# Substitutions in a minibinder against a Cryobacterium NTP pyrophosphohydrolase

An arginine projecting from a β-strand marked the binding site on the target, an NTP pyrophosphohydrolase from Cryobacterium. Next to that strand lay a hydrophobic patch bordered by helices. Every structure and binding effect described here came from computation, and none from experiment.

Target sequence: MTAVTASDLRGRTHITSRALTRLIRVLSAEALTVSADQVTVGLTDAAGRLAVHVRAPIGITSLSATRSWPDPHSDGTVLQRTERARQHIRLETGRLTGTDVAHVIVQVSGATINPEGRRLL

Starting 67-residue binder: QEEEEEENEKILRRLVRLLRELAEKNGFFRADKFYPDGSYEIFWKPKSPPSDIKAFSAAMQLLADPQ

Backbone model:
């Protein structure tokens, strides 16, 4: 497929790896409840498709009362939350960018305590 | 320093919210070219409003360089 295909499609947009990386940092921060500056994203080629590696802590709230009884909206264990984050990042990356994502790997490096006064959007 | 990072975070999150709104309103056919450096090209559905294409492109540029 050649330059002729590109000239036939007027609505093309070029996306830099820097933009894509920062987008994925934000998606990861949302999914793991951390700040985007705590997230490291690597992009690699997996046989012509996008492979994403995310390294970040996972956020928890500093609520002793929450730990005392089940949170009705609990997202489960760290492993369960991490798997949901992985799927969320993969889905949202493809949806927002049009990329073909081969896989996403999420490595949780630790936990970070979110201040209760900070509101997450 | 911490407040500056928090302000940058808010800008990035706002840009992502705008991208979500644009993606829900419009769609892509698919990525056409994926380059080894992790950059790529997308194309829009033929009826996408030019203003939405410009807004998406501007948001992606600001994500790359929020300055």
């Amino acid at each position: 497929m050649t330059a002729v295909t590109a000239s036939d499609l007027r609505g093309r947009t070029h996306i830099t790896s820097r933009a894509l990386t920062r987008l994925i940092r934000v998606l990861s921060a949302e999914a793991l409840t951390v700040s985007a500056d705590q997230v490291t994203v690597g992009l690699t080629d997996a046989a012509g498709r996008l492979a994403v590696h995310v390294r970040a802590p996972i956020g928890i709230t500093s609520l002793s009362a929450t730990r005392s009884w089940p949170d009705p909206h609990s997202d489960g264990t760290v492993l369960q939350r991490t798997e949901r984050a992985r799927q969320h990042i993969r889905l949202e990356t493809g949806r927002l960018t049009g990329t073909d994502v081969a896989h996403v790997i999420v490595q949780v490096s630790g936990a970070t305590i979110n201040p209760e006064g900070r509101r997450l959007l | 320093q911490e407040e500056e990072e928090e302000e940058n975070e808010k800008i990035l999150r706002r840009l992502v919210r705008l991208l979500r709104e644009l993606a829900e309103k419009n769609g892509f056919f698919r990525a056409d070219k994926f380059y080894p450096d992790g950059s790529y090209e997308i194309f829009w559905k033929p009826k996408s409003p030019p203003s939405d294409i410009k807004a998406f492109s501007a948001a992606m540029q600001l994500l790359a360089d929020p300055q």

In the starting model, the binder's strand paired with target residues Gly11 to Ile15, and binder Glu41 formed a salt bridge with that arginine, target Arg12. The binder's first helix lay against target Leu23, Val26 and Leu96, and its second against target Thr13, Ile15 and Ala19. In each round, a script made substitutions in the working design, the best binder up to that point, and the variant was compared with it.

## The loop before the strand and the helical faces

Round 1 changed lysine 33 to serine in the binder loop leading to the strand, where the lysine had only grazed target Arg12. Predicted affinity rose, and the variant became the working design. Ser33 made no lasting target contact, but binder Trp44 now packed on target Arg12, binder Phe34 reached target Thr99, and binder Ser57 hydrogen-bonded to target Thr13, while some other packing was lost. Removing a positive charge near an arginine may have eased repulsion.

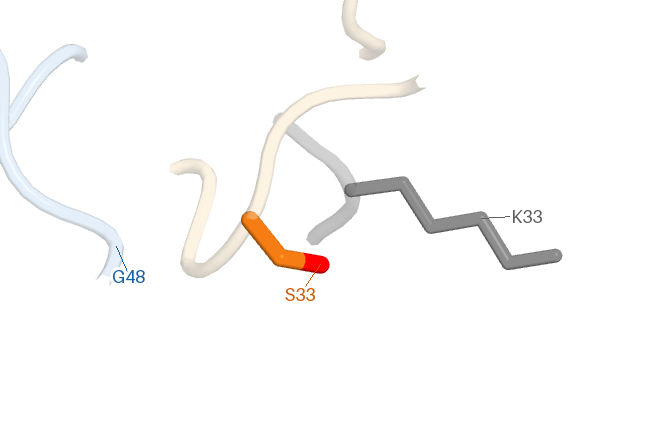
Lysine 33 to serine near target Gly48, with the old binder laid onto the new pose; close-ups show the old side chain in gray, the new one in orange and target residues in blue. Throughout, dashed lines are the polar contacts of just the one model drawn; the text goes by what most predictions agree on, which may be fewer bonds.

Round 2 combined leucine 12 to methionine in the first helix with phenylalanine 56 to tyrosine in the second. The leucine had packed on target Val26, and the phenylalanine had brushed target Thr13, Ile15 and Leu96. This variant ranked higher, and both substitutions were carried forward. Met12 reached target Arg22 as well as Val26, while Tyr56 packed on target Thr13 and Ile15 and hydrogen-bonded to the backbone of target Leu96. Either the longer, flexible chain or the hydroxyl anchoring the ring could have been responsible.

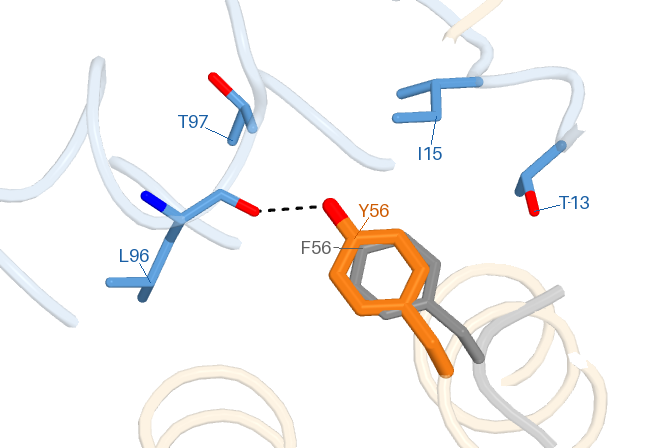
Phenylalanine 56 to tyrosine, with target Thr13, Ile15, Leu96 and Thr97.

In round 3, the substitution was methionine 60 to phenylalanine, at a second-helix position that packed on target Ile15. The variant was predicted to bind far worse. The ring touched target Ala19, Leu23 and Thr97 in addition to Ile15, but binder Tyr40 stopped packing on target Thr97. A rigid ring may have crowded a space that methionine could adapt to.

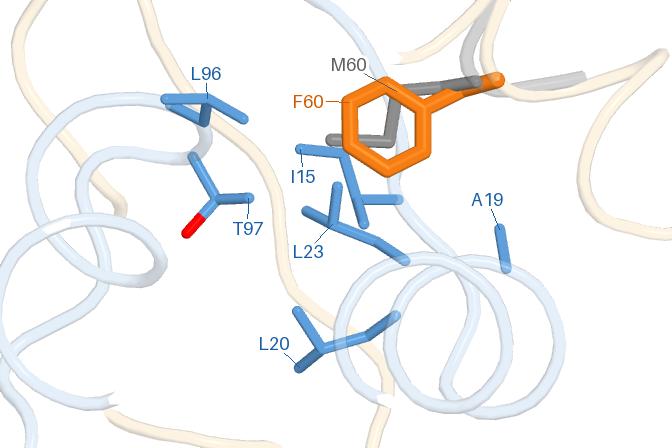
Methionine 60 to phenylalanine, with target Ile15, Ala19, Leu23 and Thr97.

Round 4 tested glutamate 9 to proline in the first helix. The glutamate had packed on target Ser35 and Ala36 and hydrogen-bonded to the latter's backbone. Predicted affinity fell. Pro9 touched target Leu121 instead, and binder Arg13 lost its hydrogen bond to the backbone of target Val34. Proline could not replace the polar contact and probably disturbed the helix.

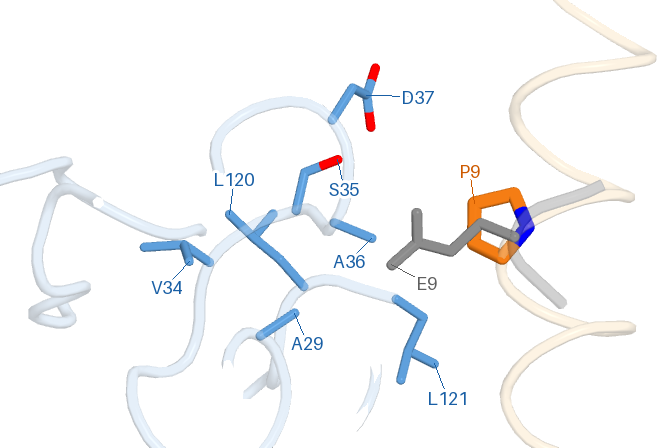
Glutamate 9 to proline, with target Val34, Ser35, Ala36 and Leu121.

Round 5 paired leucine 19 to isoleucine with isoleucine 53 to glutamine. Leu19, in the first helix, had lightly touched target Leu23, and Ile53, in the second, had packed on target Arg10. The pair ranked far lower, and the complex could not be modelled with confidence. A β-branched residue might have fitted the first helix poorly, but this round alone could not assign the loss.

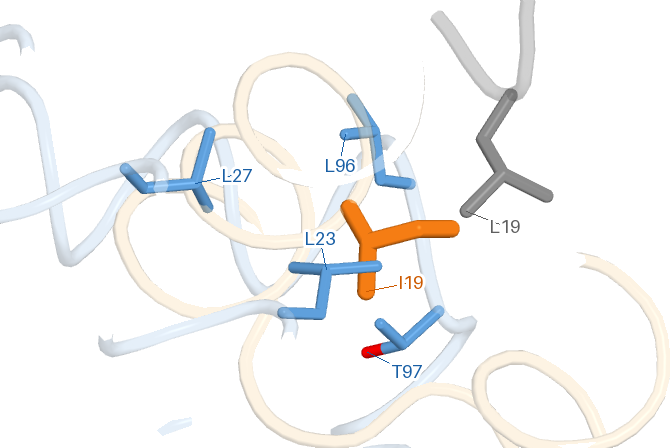
Leucine 19 to isoleucine, with the variant laid onto the earlier design's pose near target Leu23, Leu27 and Leu96.

## The hydrophobic patch and its rim

Round 6 repeated isoleucine 53 to glutamine, at the contact with target Arg10, together with tyrosine 40 to isoleucine in the strand. Tyr40 had paired backbones with target Ile15, packed on target Ile15, Thr97 and Thr99, and hydrogen-bonded to the Thr97 backbone. Predicted affinity was about level, and the working design was retained. Ile40 lost the bond to target Thr97 but kept the pairing and packing and added target Leu20, while Gln53 only skimmed the target strand. Hydrophobic bulk seemed able to stand in for the ring, and the tolerance of Gln53 here pointed toward Ile19 as the likelier problem in round 5.

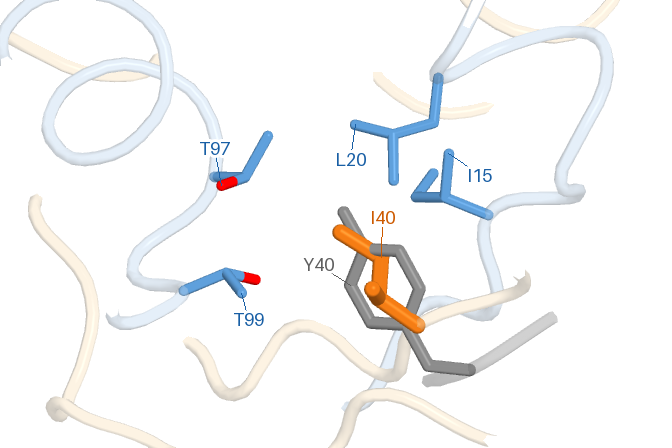
Tyrosine 40 to isoleucine, with target Ile15, Leu20, Thr97 and Thr99.

Round 7 took phenylalanine 29 to proline, at a loop position that packed on target Leu9. A large drop in predicted affinity followed. Pro29 made only glancing contact with target Thr97 and Gly98, and the neighboring binder Phe28 lost its packing on both. The constrained proline backbone probably reshaped the loop, costing contacts from two rings at once.

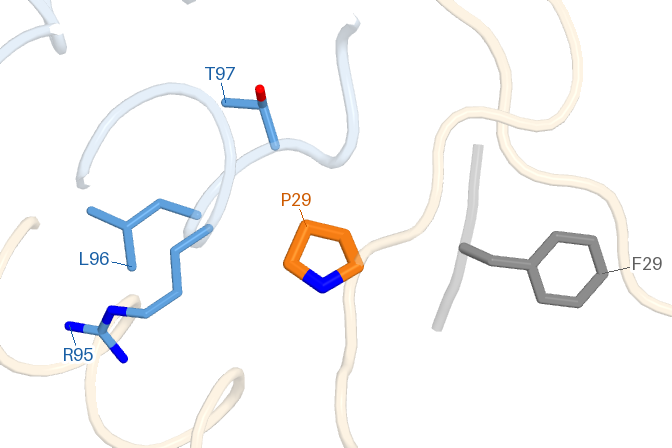
Phenylalanine 29 to proline, with the old binder laid onto the new pose near target Arg95, Leu96 and Thr97.

In round 8, the substitution was tyrosine 56 to histidine. The tyrosine had packed on target Thr13 and Ile15 and bonded to the backbone of target Leu96. The variant ranked lower. His56 retained none of these interactions and merely brushed target Leu96 and Thr97. The smaller, more polar ring apparently could not span the gap, which supported a role for Tyr56 without settling its share of the gain in round 2.

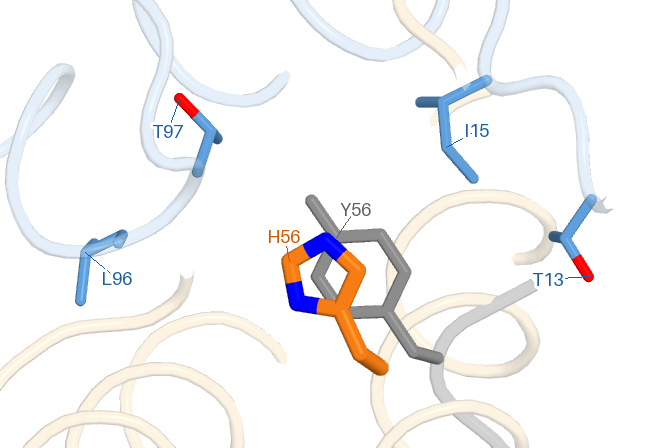
Tyrosine 56 to histidine, with target Thr13, Ile15, Leu96 and Thr97.

Round 9 joined alanine 23 to valine with tyrosine 40 to isoleucine. Ala23, in the first helix, had grazed target Arg95 and Leu96, while Tyr40 had lain on target Ile15, Thr97 and Thr99. The combination was predicted to bind worse. Val23 packed on target Leu96, and Ile40 reached target Leu20 but no longer packed on Thr97. Comparison with round 6 suggested that valine, a poor helix former, carried a cost, although those variants also differed at position 53.

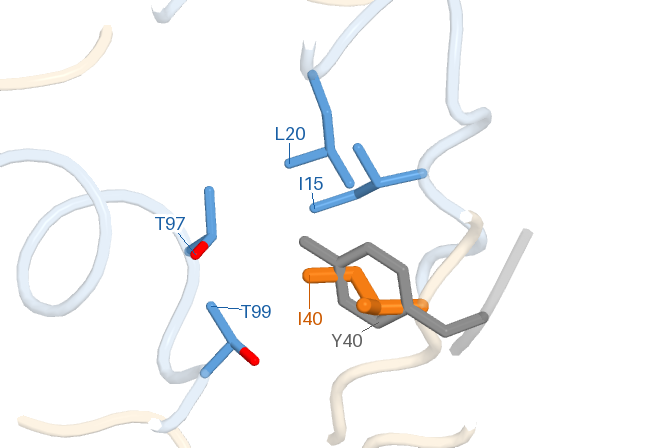
Tyrosine 40 to isoleucine, with target Ile15, Leu20, Thr97 and Thr99.

Round 10 changed methionine 12 to valine and tyrosine 40 to alanine, shortening the side chains that met target Arg22 and Val26 and the patch around target Ile15, respectively. Predicted affinity fell sharply. Val12 touched only target Val26, Ala40 kept only its backbone pairing, and binder Glu9 came away from target Ser35 and Ala36. Lost packing at either position could have explained the result.

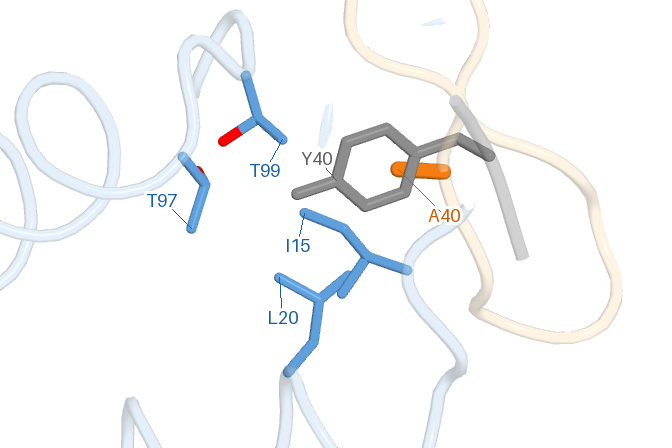
Tyrosine 40 to alanine, with target Ile15, Leu20, Thr97 and Thr99.

Round 11 examined tyrosine 40 to glutamate alone, again replacing the ring on target Ile15, Thr97 and Thr99. It ranked far lower. Glu40 still paired with and packed on target Ile15 and formed a hydrogen bond to target Thr99, but it packed on neither threonine. That bond probably could not repay the lost packing and the cost of placing a charge on a largely nonpolar surface.

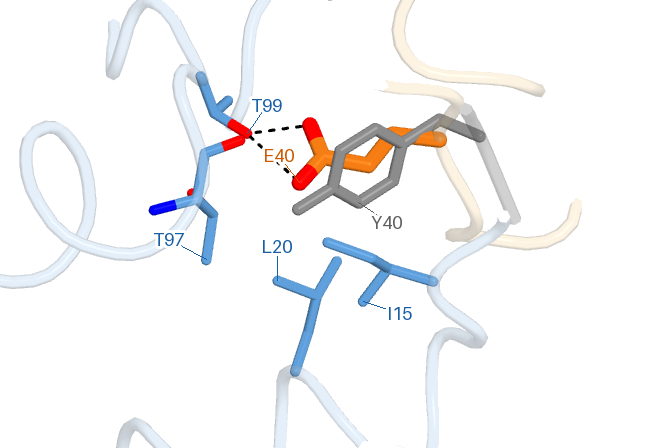
Tyrosine 40 to glutamate, with target Ile15, Leu20, Thr97 and Thr99.

## The paired strand and its neighbors

Round 12 changed glutamate 41 to arginine in the strand, where the glutamate had formed the salt bridge with target Arg12 and packed on target His14. The variant was predicted to bind far worse, and no reliable arrangement of the complex emerged. The charge reversal presumably replaced attraction to target Arg12 with repulsion.

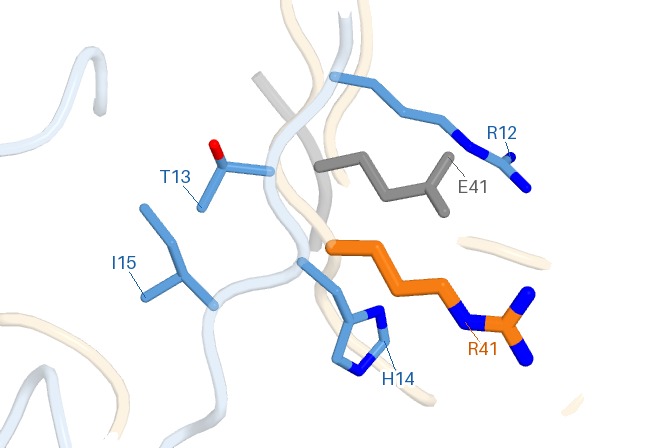
Glutamate 41 to arginine, with the variant laid onto the earlier design's pose near target Arg12 and His14.

In round 13, serine 48 to proline altered the loop after the strand, whose backbone had hydrogen-bonded to target Arg10 at this position. Predicted affinity declined. Pro48 had no persistent target contact, and binder Ile42 and Trp44 lost packing on target Thr13 and Arg12, respectively. Stiffening the loop may have pulled the adjoining strand slightly out of place.

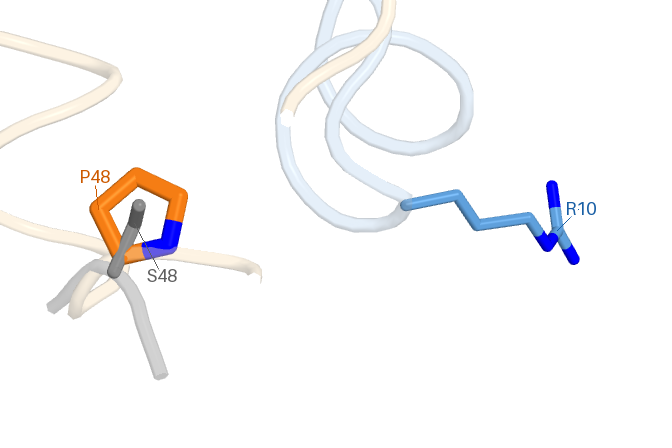
Serine 48 to proline, with target Arg10.

Round 14 combined phenylalanine 43 to tyrosine with alanine 64 to leucine. Phe43, in the strand, had packed on target Leu9 and Arg12. Ala64, in the second helix, had packed on target Arg18 and Ala19, with its backbone bonded to target Arg18 and Arg22. The variant ranked far lower and yielded no trustworthy model of the complex. A poorly accommodated hydroxyl or a bulky leucine were both plausible causes, and the two were not separated.

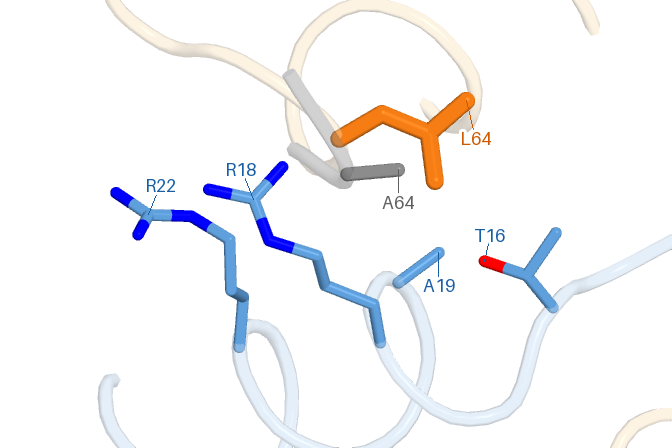
Alanine 64 to leucine, with target Thr16, Arg18, Ala19 and Arg22.

Round 15 introduced tyrosine 40 to arginine and serine 57 to asparagine. The tyrosine had covered target Ile15, Thr97 and Thr99, and the serine, in the second helix, had hydrogen-bonded to target Thr13. Predicted affinity dropped steeply. Asn57 kept that bond and added packing on target Thr13, whereas Arg40 only grazed target His14, Ile15 and Gly48 and lost even its backbone pairing. The contacts implicated the charge at position 40, consistent with round 11, though neither substitution was tested alone.

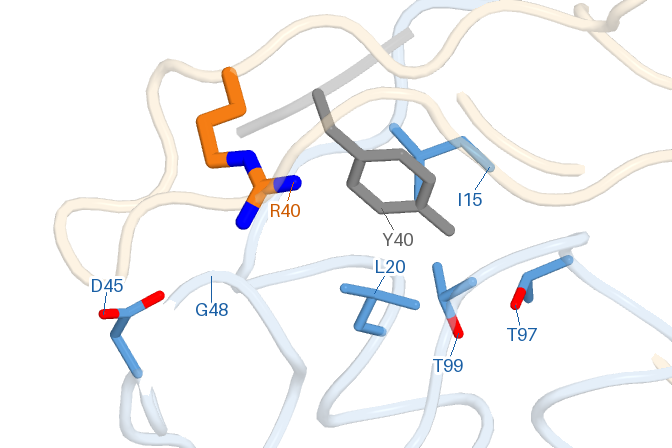
Tyrosine 40 to arginine, with target Ile15, Gly48, Thr97 and Thr99.

Round 16 coupled methionine 12 to leucine with glutamate 41 to leucine, replacing the residues that packed on target Arg22 and Val26 and formed the salt bridge with target Arg12. The variant was predicted to bind far worse, and its placement on the target was uncertain. Leu12 had been compatible with a docked complex in the starting design, so loss of the salt bridge was the likelier cause, in line with round 12.

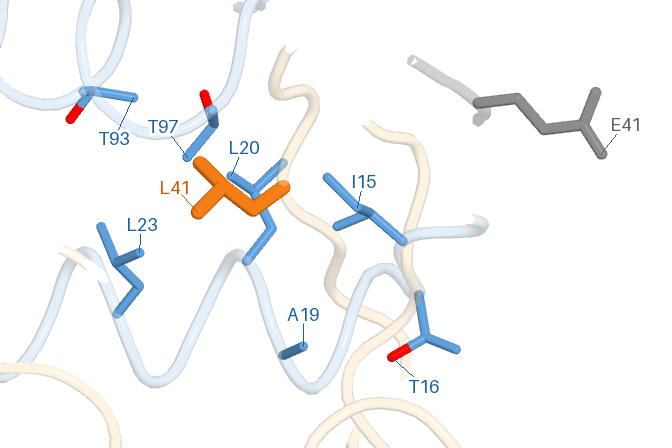
Glutamate 41 to leucine, with the variant laid onto the earlier design's pose near target Ile15, Thr16, Leu20 and Thr97.

## The outer contacts of the helices

Round 17 made two substitutions in the first helix, glutamate 9 to leucine and arginine 20 to proline. Glu9 had engaged target Ser35 and Ala36, while Arg20 had formed salt bridges with target Glu30 and Glu92 and packed on target Leu96. The pair ranked far lower, with no dependable docked structure. Both substitutions removed polar side chains, and a mid-helix proline probably also disrupted the fold, but their separate effects were unknown.

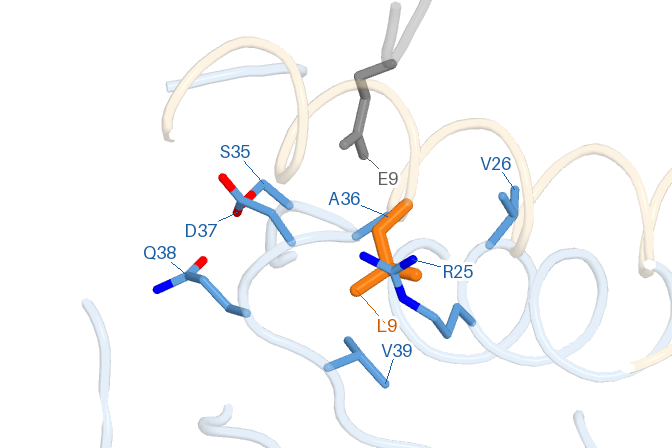
Glutamate 9 to leucine, with the variant laid onto the earlier design's pose near target Ser35, Ala36 and Asp37.

Round 18 tested glutamate 6 to leucine, at a first-helix position with no lasting target contact. Predicted affinity fell. Leu6 likewise made none, and binder Arg20 now sat near the like-charged target Arg95. The contacts offered no clear explanation.

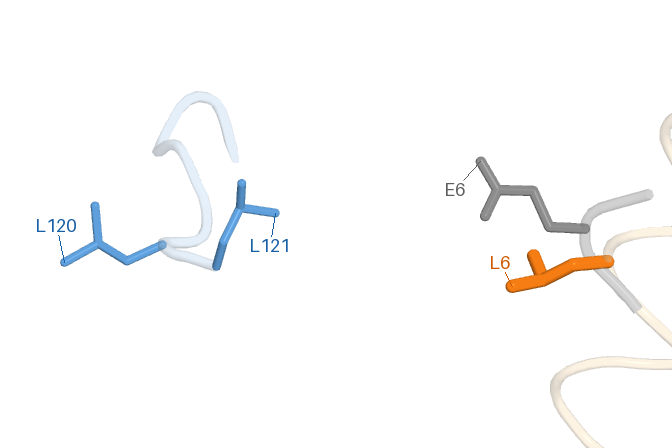
Glutamate 6 to leucine, with target Leu120 and Leu121.

In round 19, alanine 64 to asparagine replaced the residue that had packed on target Arg18 and Ala19 and made backbone bonds to target Arg18 and Arg22. The variant ranked about the same and was not adopted. Asn64 packed on and hydrogen-bonded to target Thr16 instead, so one set of contacts appeared to have been traded for another of similar value.

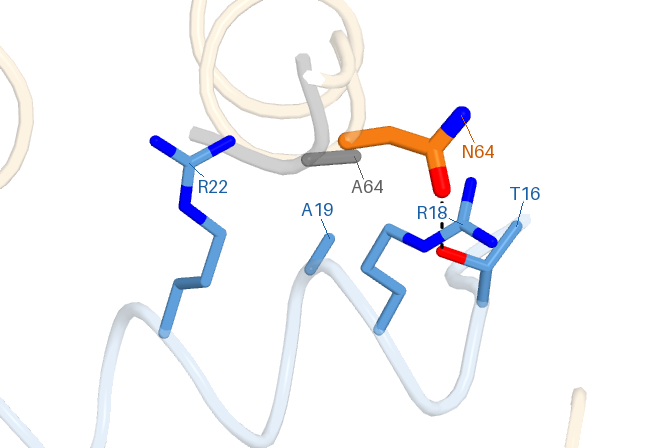
Alanine 64 to asparagine, with target Thr16, Arg18, Ala19 and Arg22.

## The interface as a whole

The best design was the one from round 2, carrying lysine 33 to serine, leucine 12 to methionine and phenylalanine 56 to tyrosine. It was predicted to bind far better than the starting design, and its interface was modelled with confidence.

Final binder: QEEEEEENEKIMRRLVRLLRELAEKNGFFRADSFYPDGSYEIFWKPKSPPSDIKAYSAAMQLLADPQ

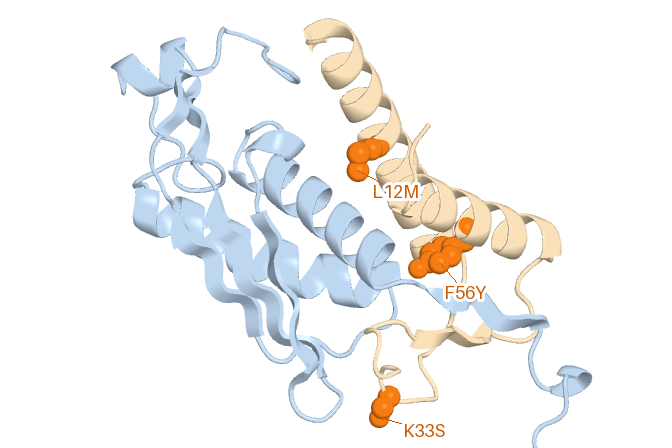
The whole final complex, with the target in pale blue, the binder in pale orange and side chains that differ from the start as orange spheres.

The predictions favored a binder whose strand paired with the target's through positions 40, 42 and 44. Along it, they favored a large, uncharged side chain at position 40 over target Ile15 and Thr97, and glutamate at 41 opposite target Arg12. In the second helix, tyrosine was preferred to histidine at 56, where it reached the backbone of target Leu96, and flexible methionine to phenylalanine at 60. The best first helix offered Glu9 to target Ala36, Met12 to target Arg22 and Val26, and Arg20 to target Glu30 and Glu92, although the latter two were never varied alone. In the loop, serine was favored over lysine at 33, and Phe28 and Phe29 supplied aromatic packing.

The predictions disfavored charge at position 40, positive charge near target Arg12, and proline in the first helix or the contacting loops. With less certainty, they also argued against alanine at 40 and β-branched residues at 19 and 23. Added contacts did not by themselves raise predicted affinity, and the favored design kept its strand pairing, salt bridges and hydrophobic packing together.